Fitting a nanobody to a nuclear transport factor 2 family protein

This site asks a binder to cover exposed leucines and methionines while accommodating the glutamates beside them and a glycine-containing loop that offers mostly backbone. The target is a nuclear transport factor 2 family protein from Gammaproteobacteria, and the binder is a nanobody. Every structure and binding outcome here is computed, not measured.

Target sequence: MSDEAKIRKIMELYTIGTYEGDANKLHQSFHPKAVMNGYLMGELMIATPDPFIEEMCKAPIKNATTDYKGEITYIDIAGKVATVILKEIGFPGGLSFTNYFHLIDDGSGWKIISKAFNSTP

Starting nanobody: QVQLQESGGGLVQPGGSLTLSCAASGYTSGILIMGWFRQAPGKENEGVAAISVKYGSTTYADSVKGRFTISRDNAKDTVYLRMNSLKPEDTAIYYCASLTILPNGRGFKRYWGQGTQVTVSS

The predicted pose of the binder on its target:
Amino acid sequence: MSDEAKIRKIMELYTIGTYEGDANKLHQSFHPKAVMNGYLMGELMIATPDPFIEEMCKAPIKNATTDYKGEITYIDIAGKVATVILKEIGFPGGLSFTNYFHLIDDGSGWKIISKAFNSTP
Amino acid sequence: QVQLQESGGGLVQPGGSLTLSCAASGYTSGILIMGWFRQAPGKENEGVAAISVKYGSTTYADSVKGRFTISRDNAKDTVYLRMNSLKPEDTAIYYCASLTILPNGRGFKRYWGQGTQVTVSS
């Protein structure tokens, strides 16, 4: 399996995990030391994936809507690091996100090491 | 730090209407989204409707689209759920919830009210 295919599977764990509220899939997609920073409805967040994973599991999107969709619009791979841009739509509250991901293969497989995001609105 | 108090539940006949309200207090300046969830006995908690505090945009579960309307009174930190054309399947405890940014931007958390019972039966 190519590195691009492996990265796309990691992003699938992230999108399916987000939609279903599946903590196992979300934890598998993120590196244990990953950071998650960005702007949520104009408010700055400097955090880790754990608060996000906890809230997705408490209130899974699938229980409110079937409109959720994630789409990769960019992948670039340089050796054992990569950048992915993922556009997400269909969150409760009418939210969409642009996500800038960095991934790394630290010898244990590809994982998300960083997520920088901005919500719309 | 956010307290949510629901009211307006009750018994209603099929086809009837109810309006639920939810008043928020405490750390209300951090509330980003308010909304409603419901849970029938033996079933999973289901998101019903949500409204963005700042932007007013709304979303609805497919099962309630066209029948339920969420709205907000910004001056009173209160959201409403107008429920029309009620069906027996709408019978549940309805919970108000807020998605609230934590102080200093360290994350976000969902806060829950105590619930109000809605029963639709003939």

Numbering runs sequentially along each chain, not by an antibody scheme, and all mutations are in the binder. In the starting model, CDR1 lies against target Leu40, Met41 and Leu95, while CDR2 reaches target Met41, Gly93 and Pro121. CDR3 spans the target strand around Met45 and the helix bearing Glu55, and the framework meets target Ala59 and Asn63.

Round 1. For the isoleucine 33 to proline variant, the predicted verdict is strongly detrimental, so the starting design remains the running best. In CDR1, Ile33 rests against target Met41 and Leu95, whereas the proline variant cannot be placed reliably on the target. Proline restricts the backbone and removes an amide hydrogen, which may distort the loop.

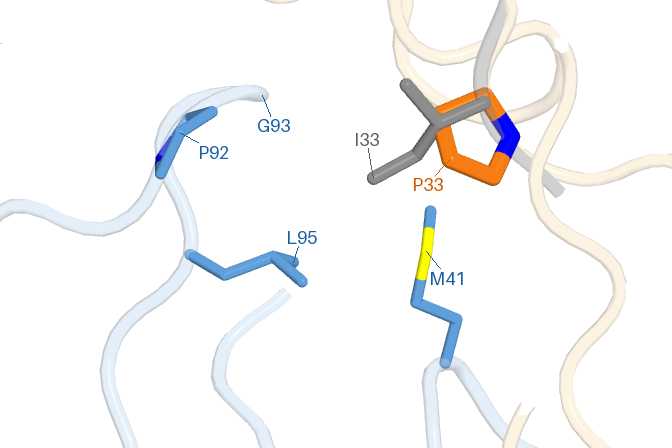
Isoleucine 33 to proline, overlaid on the earlier pose, with the old side chain gray, the new one orange, and target Met41, Pro92, Gly93 and Leu95 blue. The close-ups each come from a single predicted structure, whose polar contacts are dashed; the text counts only contacts that most of the models share.

Round 2. If arginine 110 to histidine is engineered into this binder, the target is predicted to find it a tighter partner, and the mutation is kept. This CDR3 position trades a salt bridge with target Glu55 for a side-chain hydrogen bond, retaining its backbone bond to that glutamate and its contact with target Ala59. Binder Lys109 now lies against Glu55, near target Lys58. Binder Phe37 moves to target Ala64, and two framework hydrogen bonds to target Asn63 disappear. The shorter side chain may seat the loop better on the helix.

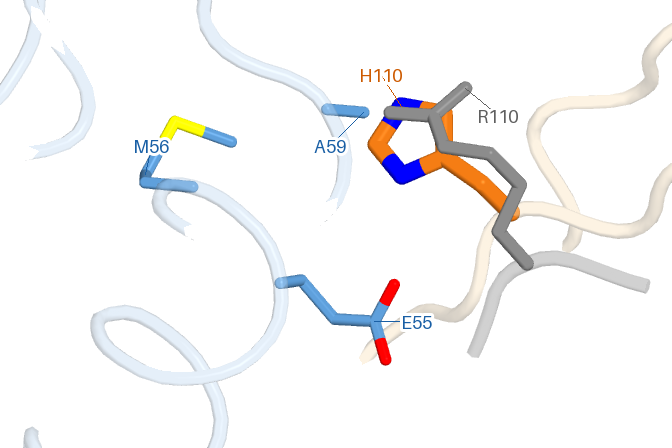
Arginine 110 to histidine, with target Glu55, Met56 and Ala59.

Round 3. Here tyrosine 55 to methionine lowers predicted binding and is dropped. The CDR2 tyrosine touches target Pro121, but methionine lies against target Gly42 and makes a backbone hydrogen bond to target Glu43. The pose shifts, pulling binder Leu32 off target Leu40 and Met41, and binder Ile33 off target Leu95. Those hydrophobic losses probably outweigh the new contacts.

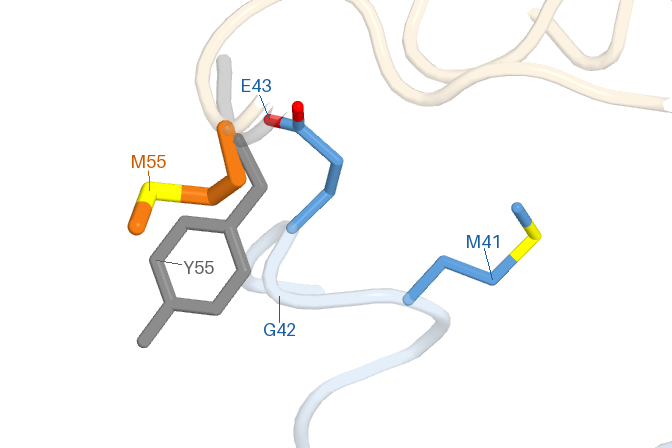
Tyrosine 55 to methionine, with the old binder overlaid on the new pose beside target Met41, Gly42 and Glu43.

Round 4. The isoleucine 101 to arginine variant is computed to be detrimental and is set aside. In CDR3, Ile101 sits against target Glu43 and Met45. Arginine might seem a natural partner for that glutamate, but it hydrogen bonds to the backbone of target Leu44 in a different pose. This spot appears to suit a compact hydrophobic group better than a long, charged one.

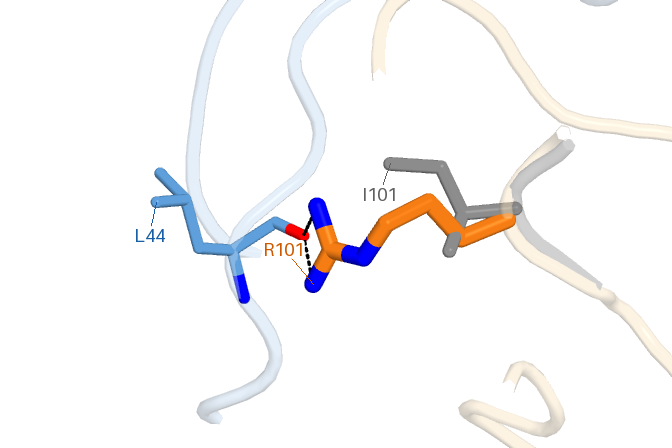
Isoleucine 101 to arginine, with the old binder overlaid on the new pose beside target Leu44.

Round 5. With lysine 109 to arginine built in, the target is expected to find an essentially unchanged partner, so lysine stays. Both CDR3 side chains lie against target Glu55 and form a salt bridge with it. Arginine avoids the close approach to positively charged target Lys58, but that brings no evident benefit.

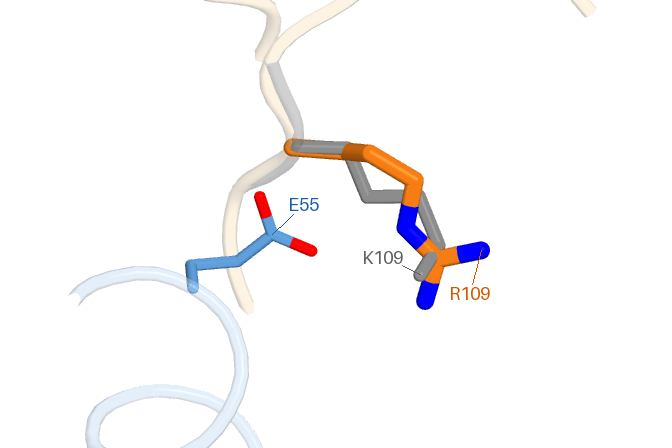
Lysine 109 to arginine, with target Glu55.

Round 6. Here leucine 32 to valine and phenylalanine 108 to tyrosine together sharply lower predicted binding, and neither is kept. The shorter Val32 loses the leucine's hold on target Leu40 and Met41. Tyr108 leaves target Phe52 and Glu55 for Met45 and Pro51, and the pose shifts. Either lost reach in CDR1 or the added hydroxyl in CDR3 could be responsible.

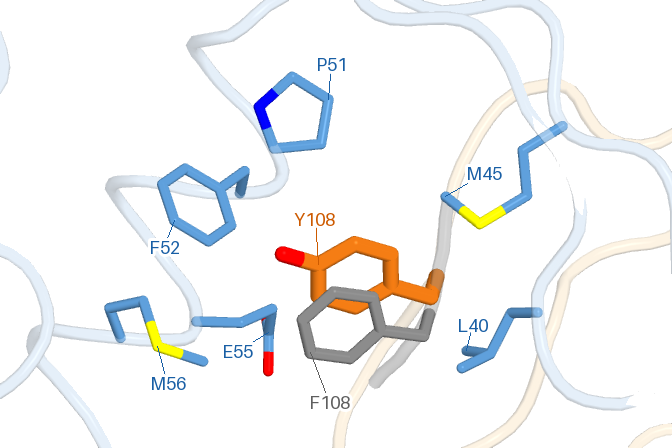
Phenylalanine 108 to tyrosine, with target Leu40, Met45, Pro51, Phe52, Glu55 and Met56.

Round 7. For serine 52 to asparagine, the modelled verdict is beneficial, and this variant becomes the running best. The CDR2 serine only grazes target Met41, while asparagine settles against it. The gain plausibly comes from a slightly longer side chain filling space beside the methionine.

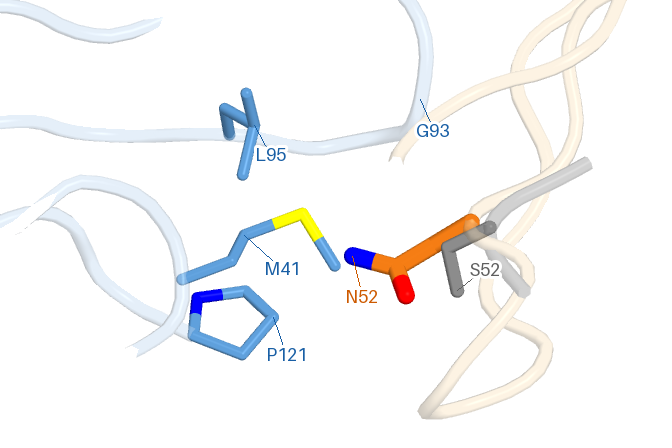
Serine 52 to asparagine, with target Met41, Gly93, Leu95 and Pro121.

Round 8. If lysine 54 to arginine is introduced, predicted affinity stays about the same, and the running best keeps lysine. Either CDR2 residue hydrogen bonds to the backbone of target Met41 and forms a salt bridge with target Glu43. Arginine adds some packing against Met41, apparently too little to matter.

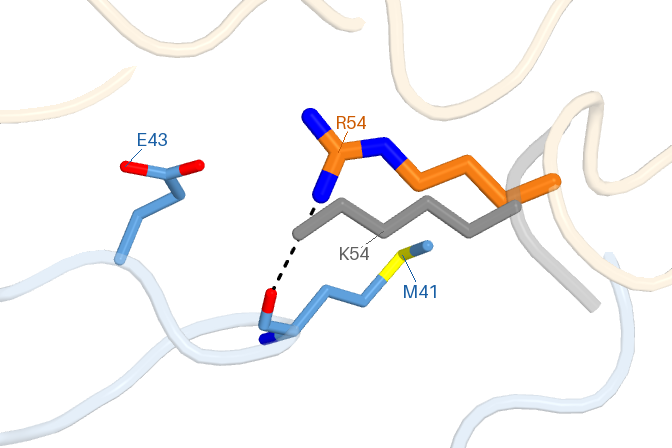
Lysine 54 to arginine, with target Met41 and Glu43.

Round 9. Here asparagine 52 to serine, tyrosine 55 to phenylalanine, lysine 109 to tyrosine and histidine 110 to arginine jointly lower computed binding and are discarded. The pose changes, with Ser52 against target Met41 and Glu43, and Phe55 against target Gly42 and Glu43, away from Pro121. Tyr109 loses the salt bridge to target Glu55, while Arg110 forms one but lacks the histidine's hydrogen bonds. Undoing two earlier gains probably contributes, though no mutation is isolated.

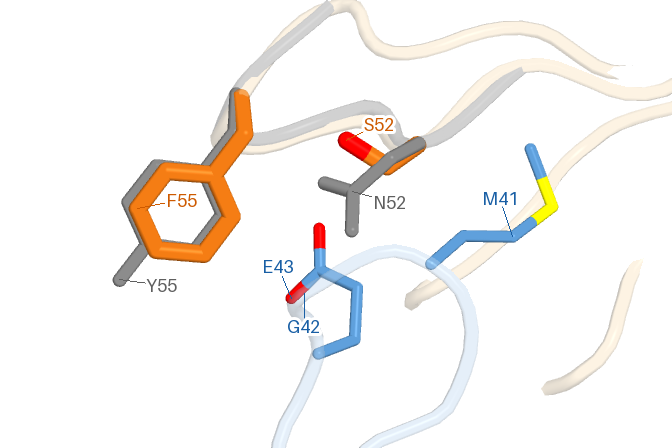
Asparagine 52 to serine and tyrosine 55 to phenylalanine, with the old binder overlaid on the new pose beside target Met41, Gly42 and Glu43.

Round 10. The variant combining tyrosine 55 to isoleucine, glycine 105 to isoleucine, glycine 107 to arginine and lysine 109 to glutamate is predicted to be detrimental and is not kept. Ile55 holds target Pro121 but loses Met41. Ile105 gives up the backbone pairing with target Ile46, and Glu109 puts a negative charge against target Glu55 in place of a salt bridge. New contacts from binder Arg107 to target Pro51, and from binder Arg106 to target Met45 and Ile46, apparently fail to compensate.

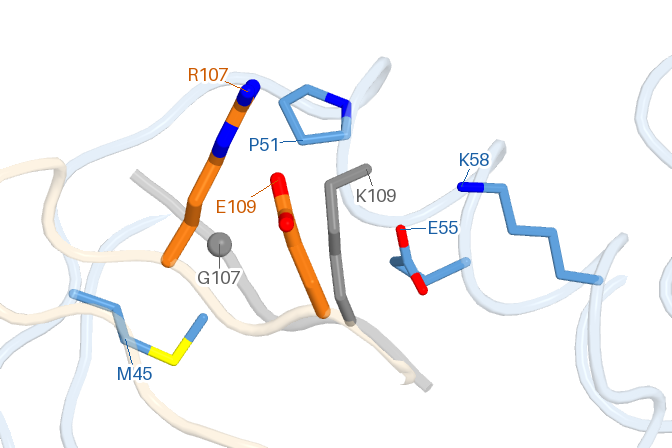
Lysine 109 to glutamate and glycine 107 to arginine, with target Met45, Pro51, Glu55 and Lys58.

Round 11. If isoleucine 33 to valine is engineered in, the target is predicted to find a looser partner, so the running best stands. Isoleucine contacts target Met41, Gly93 and Leu95, whereas valine merely brushes Pro92, Gly93 and Leu95. Removing one carbon probably leaves this patch underfilled.

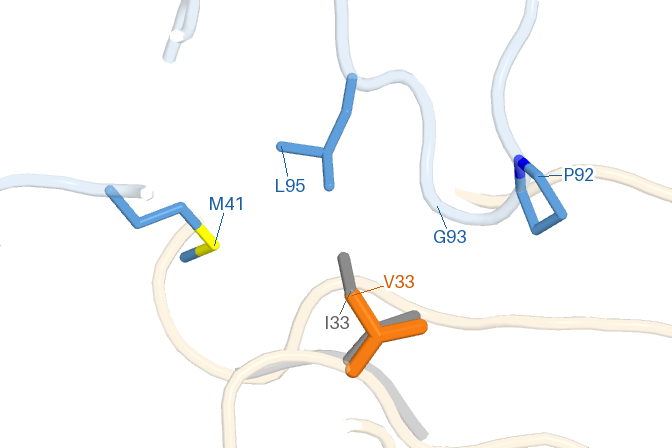
Isoleucine 33 to valine, with target Met41, Pro92, Gly93 and Leu95.

Round 12. Here serine 57 to valine with glycine 107 to proline greatly lowers modelled binding, and both are dropped. Valine cannot make the serine's hydrogen bond to the backbone of target Gly93 and offers little packing in return. Pro107 reaches target Pro51 but may strain CDR3. Binder Ile33 and Ala50 also lose target Gly93 and Pro92, respectively. Either mutation could account for the outcome.

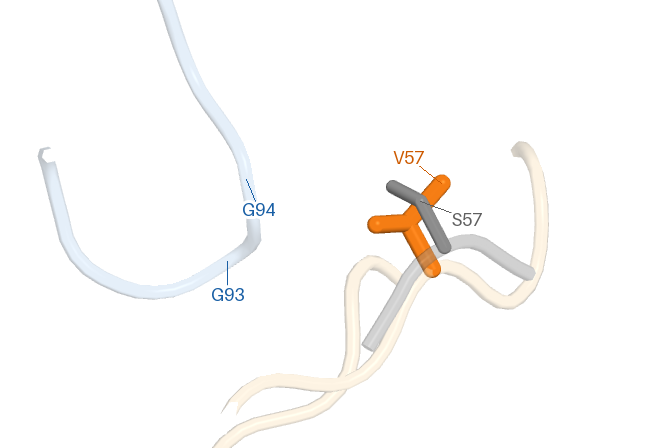
Serine 57 to valine, with target Gly93 and Gly94.

Round 13. For phenylalanine 108 to histidine, the computed verdict is strongly detrimental, and phenylalanine stays. Both rings lie against target Phe52 and Glu55, so the contacts alone do not explain the result. A smaller, more polar ring may be costly to bury beside the target's phenylalanine.

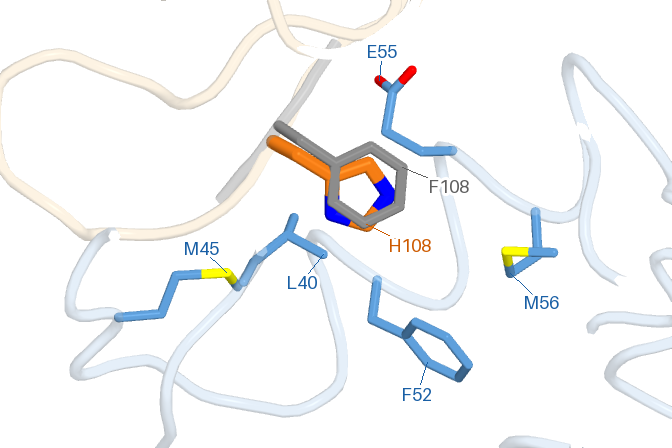
Phenylalanine 108 to histidine, with target Leu40, Met45, Phe52, Glu55 and Met56.

Round 14. If leucine 32 to glutamate, serine 57 to arginine, threonine 59 to serine and lysine 109 to arginine go in together, the target is expected to find a far looser partner, and none is kept. No dependable pose emerges. Plausible liabilities are a charge where Leu32 covers target Leu40 and Met41, and disruption of the hydrogen bonds from binder Ser57 and Thr59 to target Gly93. The mutation at 109 makes little difference alone in round 5.

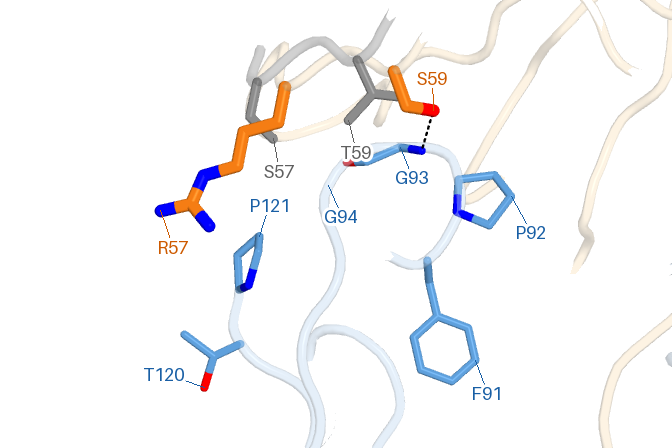
Threonine 59 to serine and serine 57 to arginine, with target Phe91 through Gly94, Thr120 and Pro121.

Round 15. Here isoleucine 33 to leucine and isoleucine 101 to valine lower predicted binding, leaving the running best unchanged. Leu33 retains target Gly93 and Leu95 but loses Met41, while Val101 retains target Glu43 but loses Met45. Binder Ala50 also comes off target Pro92. Both mutations look conservative, yet each gives up a methionine contact, suggesting that shape matters as well as hydrophobicity.

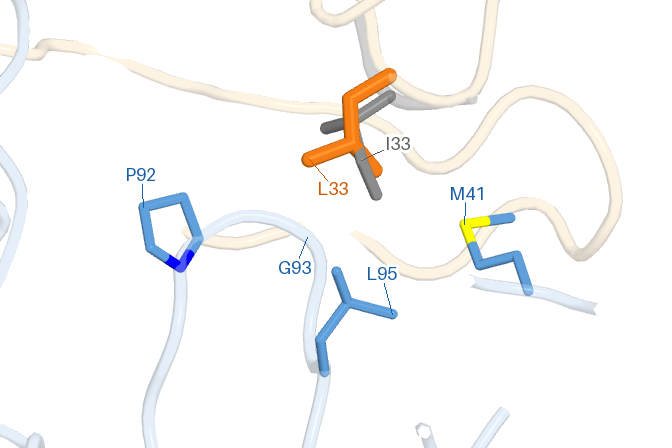
Isoleucine 33 to leucine, with target Met41, Pro92, Gly93 and Leu95.

Round 16. For tyrosine 55 to valine paired with serine 57 to isoleucine, the predicted verdict is beneficial, and both are carried forward. Val55 keeps target Pro121 while releasing Met41, and Ile57 exchanges the hydrogen bond to target Gly93 for contact with that same proline. Framework Glu44 regains its hydrogen bond to target Asn63, while binder Ile33 loses Gly93. Two branched side chains around the proline may repay the lost bond, but their contributions cannot be separated.

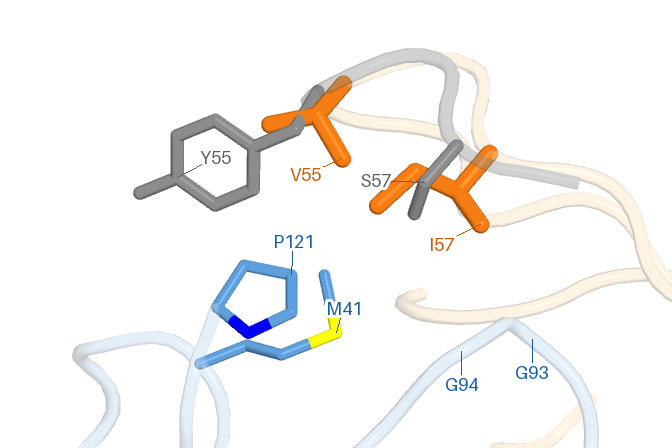
Serine 57 to isoleucine and tyrosine 55 to valine, with target Met41, Gly93, Gly94 and Pro121.

Round 17. If isoleucine 33 to valine, lysine 54 to arginine, leucine 99 to phenylalanine and asparagine 104 to aspartate are engineered in, the target is predicted to find a tighter partner, and all four are kept. In CDR3, Leu99 scarcely reaches target Leu40, whereas Phe99 presses against both Leu40 and Leu95. Val33 has only a light touch on Leu95, Arg54 preserves the salt bridge to target Glu43, and position 104 makes no stable contact either way. Binder Ile57 gains target Gly93, and target Leu40 gains binder Ile101 while losing Phe108. The new ring may cover what Val33 leaves open, reconciling this with round 11, but it is not tested alone.

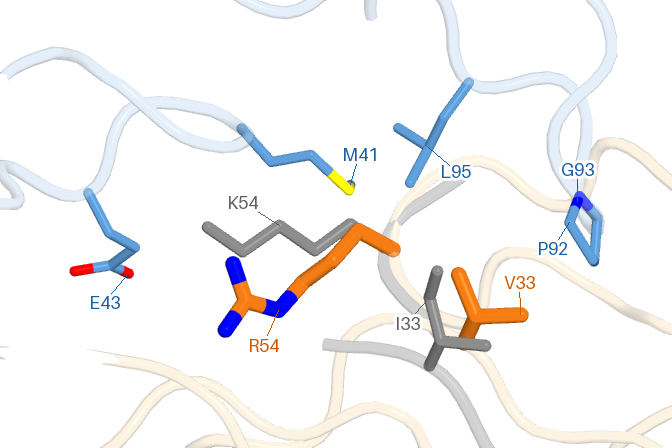
Isoleucine 33 to valine and lysine 54 to arginine, with target Met41, Glu43, Pro92, Gly93 and Leu95.

The round 17 design is the overall best, with a confidently modelled interface and far better predicted binding than the start. It carries Val33, Asn52, Arg54, Val55, Ile57, Phe99, Asp104 and His110.

Final nanobody: QVQLQESGGGLVQPGGSLTLSCAASGYTSGILVMGWFRQAPGKENEGVAAINVRVGITTYADSVKGRFTISRDNAKDTVYLRMNSLKPEDTAIYYCASFTILPDGRGFKHYWGQGTQVTVSS

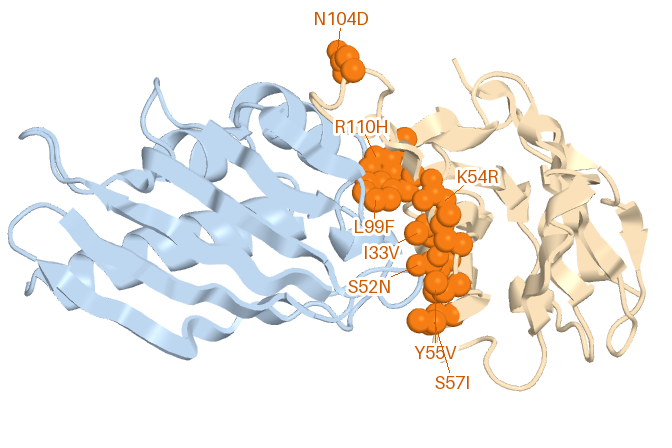
The whole final complex, with the target pale blue, the binder pale orange and side chains that differ from the start as orange spheres.

The predictions favor well-fitted hydrophobic cover for target Leu40, Met41, Met45 and Leu95, supplied by binder Leu32, Phe99 and Ile101, plus a nonpolar aromatic ring at binder position 108 against target Phe52. In CDR2 they favor asparagine over serine at 52, beside target Met41, and the branched pair Val55 and Ile57 near target Pro121.

Around that core, the favored designs keep lysine or arginine at binder positions 54 and 109 for target Glu43 and Glu55, and histidine at 110 to hydrogen bond with Glu55. They also preserve hydrogen bonds from binder Gly47, Thr59 and Gly105 to the target backbone at Asn63, Gly93 and Ile46, respectively.

On the binder, the predictions argue against proline at 33, methionine at 55, arginine at 101 and histidine at 108, and against shortening 33 with no other change. Shortening or charging 32, replacing the glycines at 105 and 107, and reversing the charge at 109 also look risky, although that evidence comes only from combined mutations.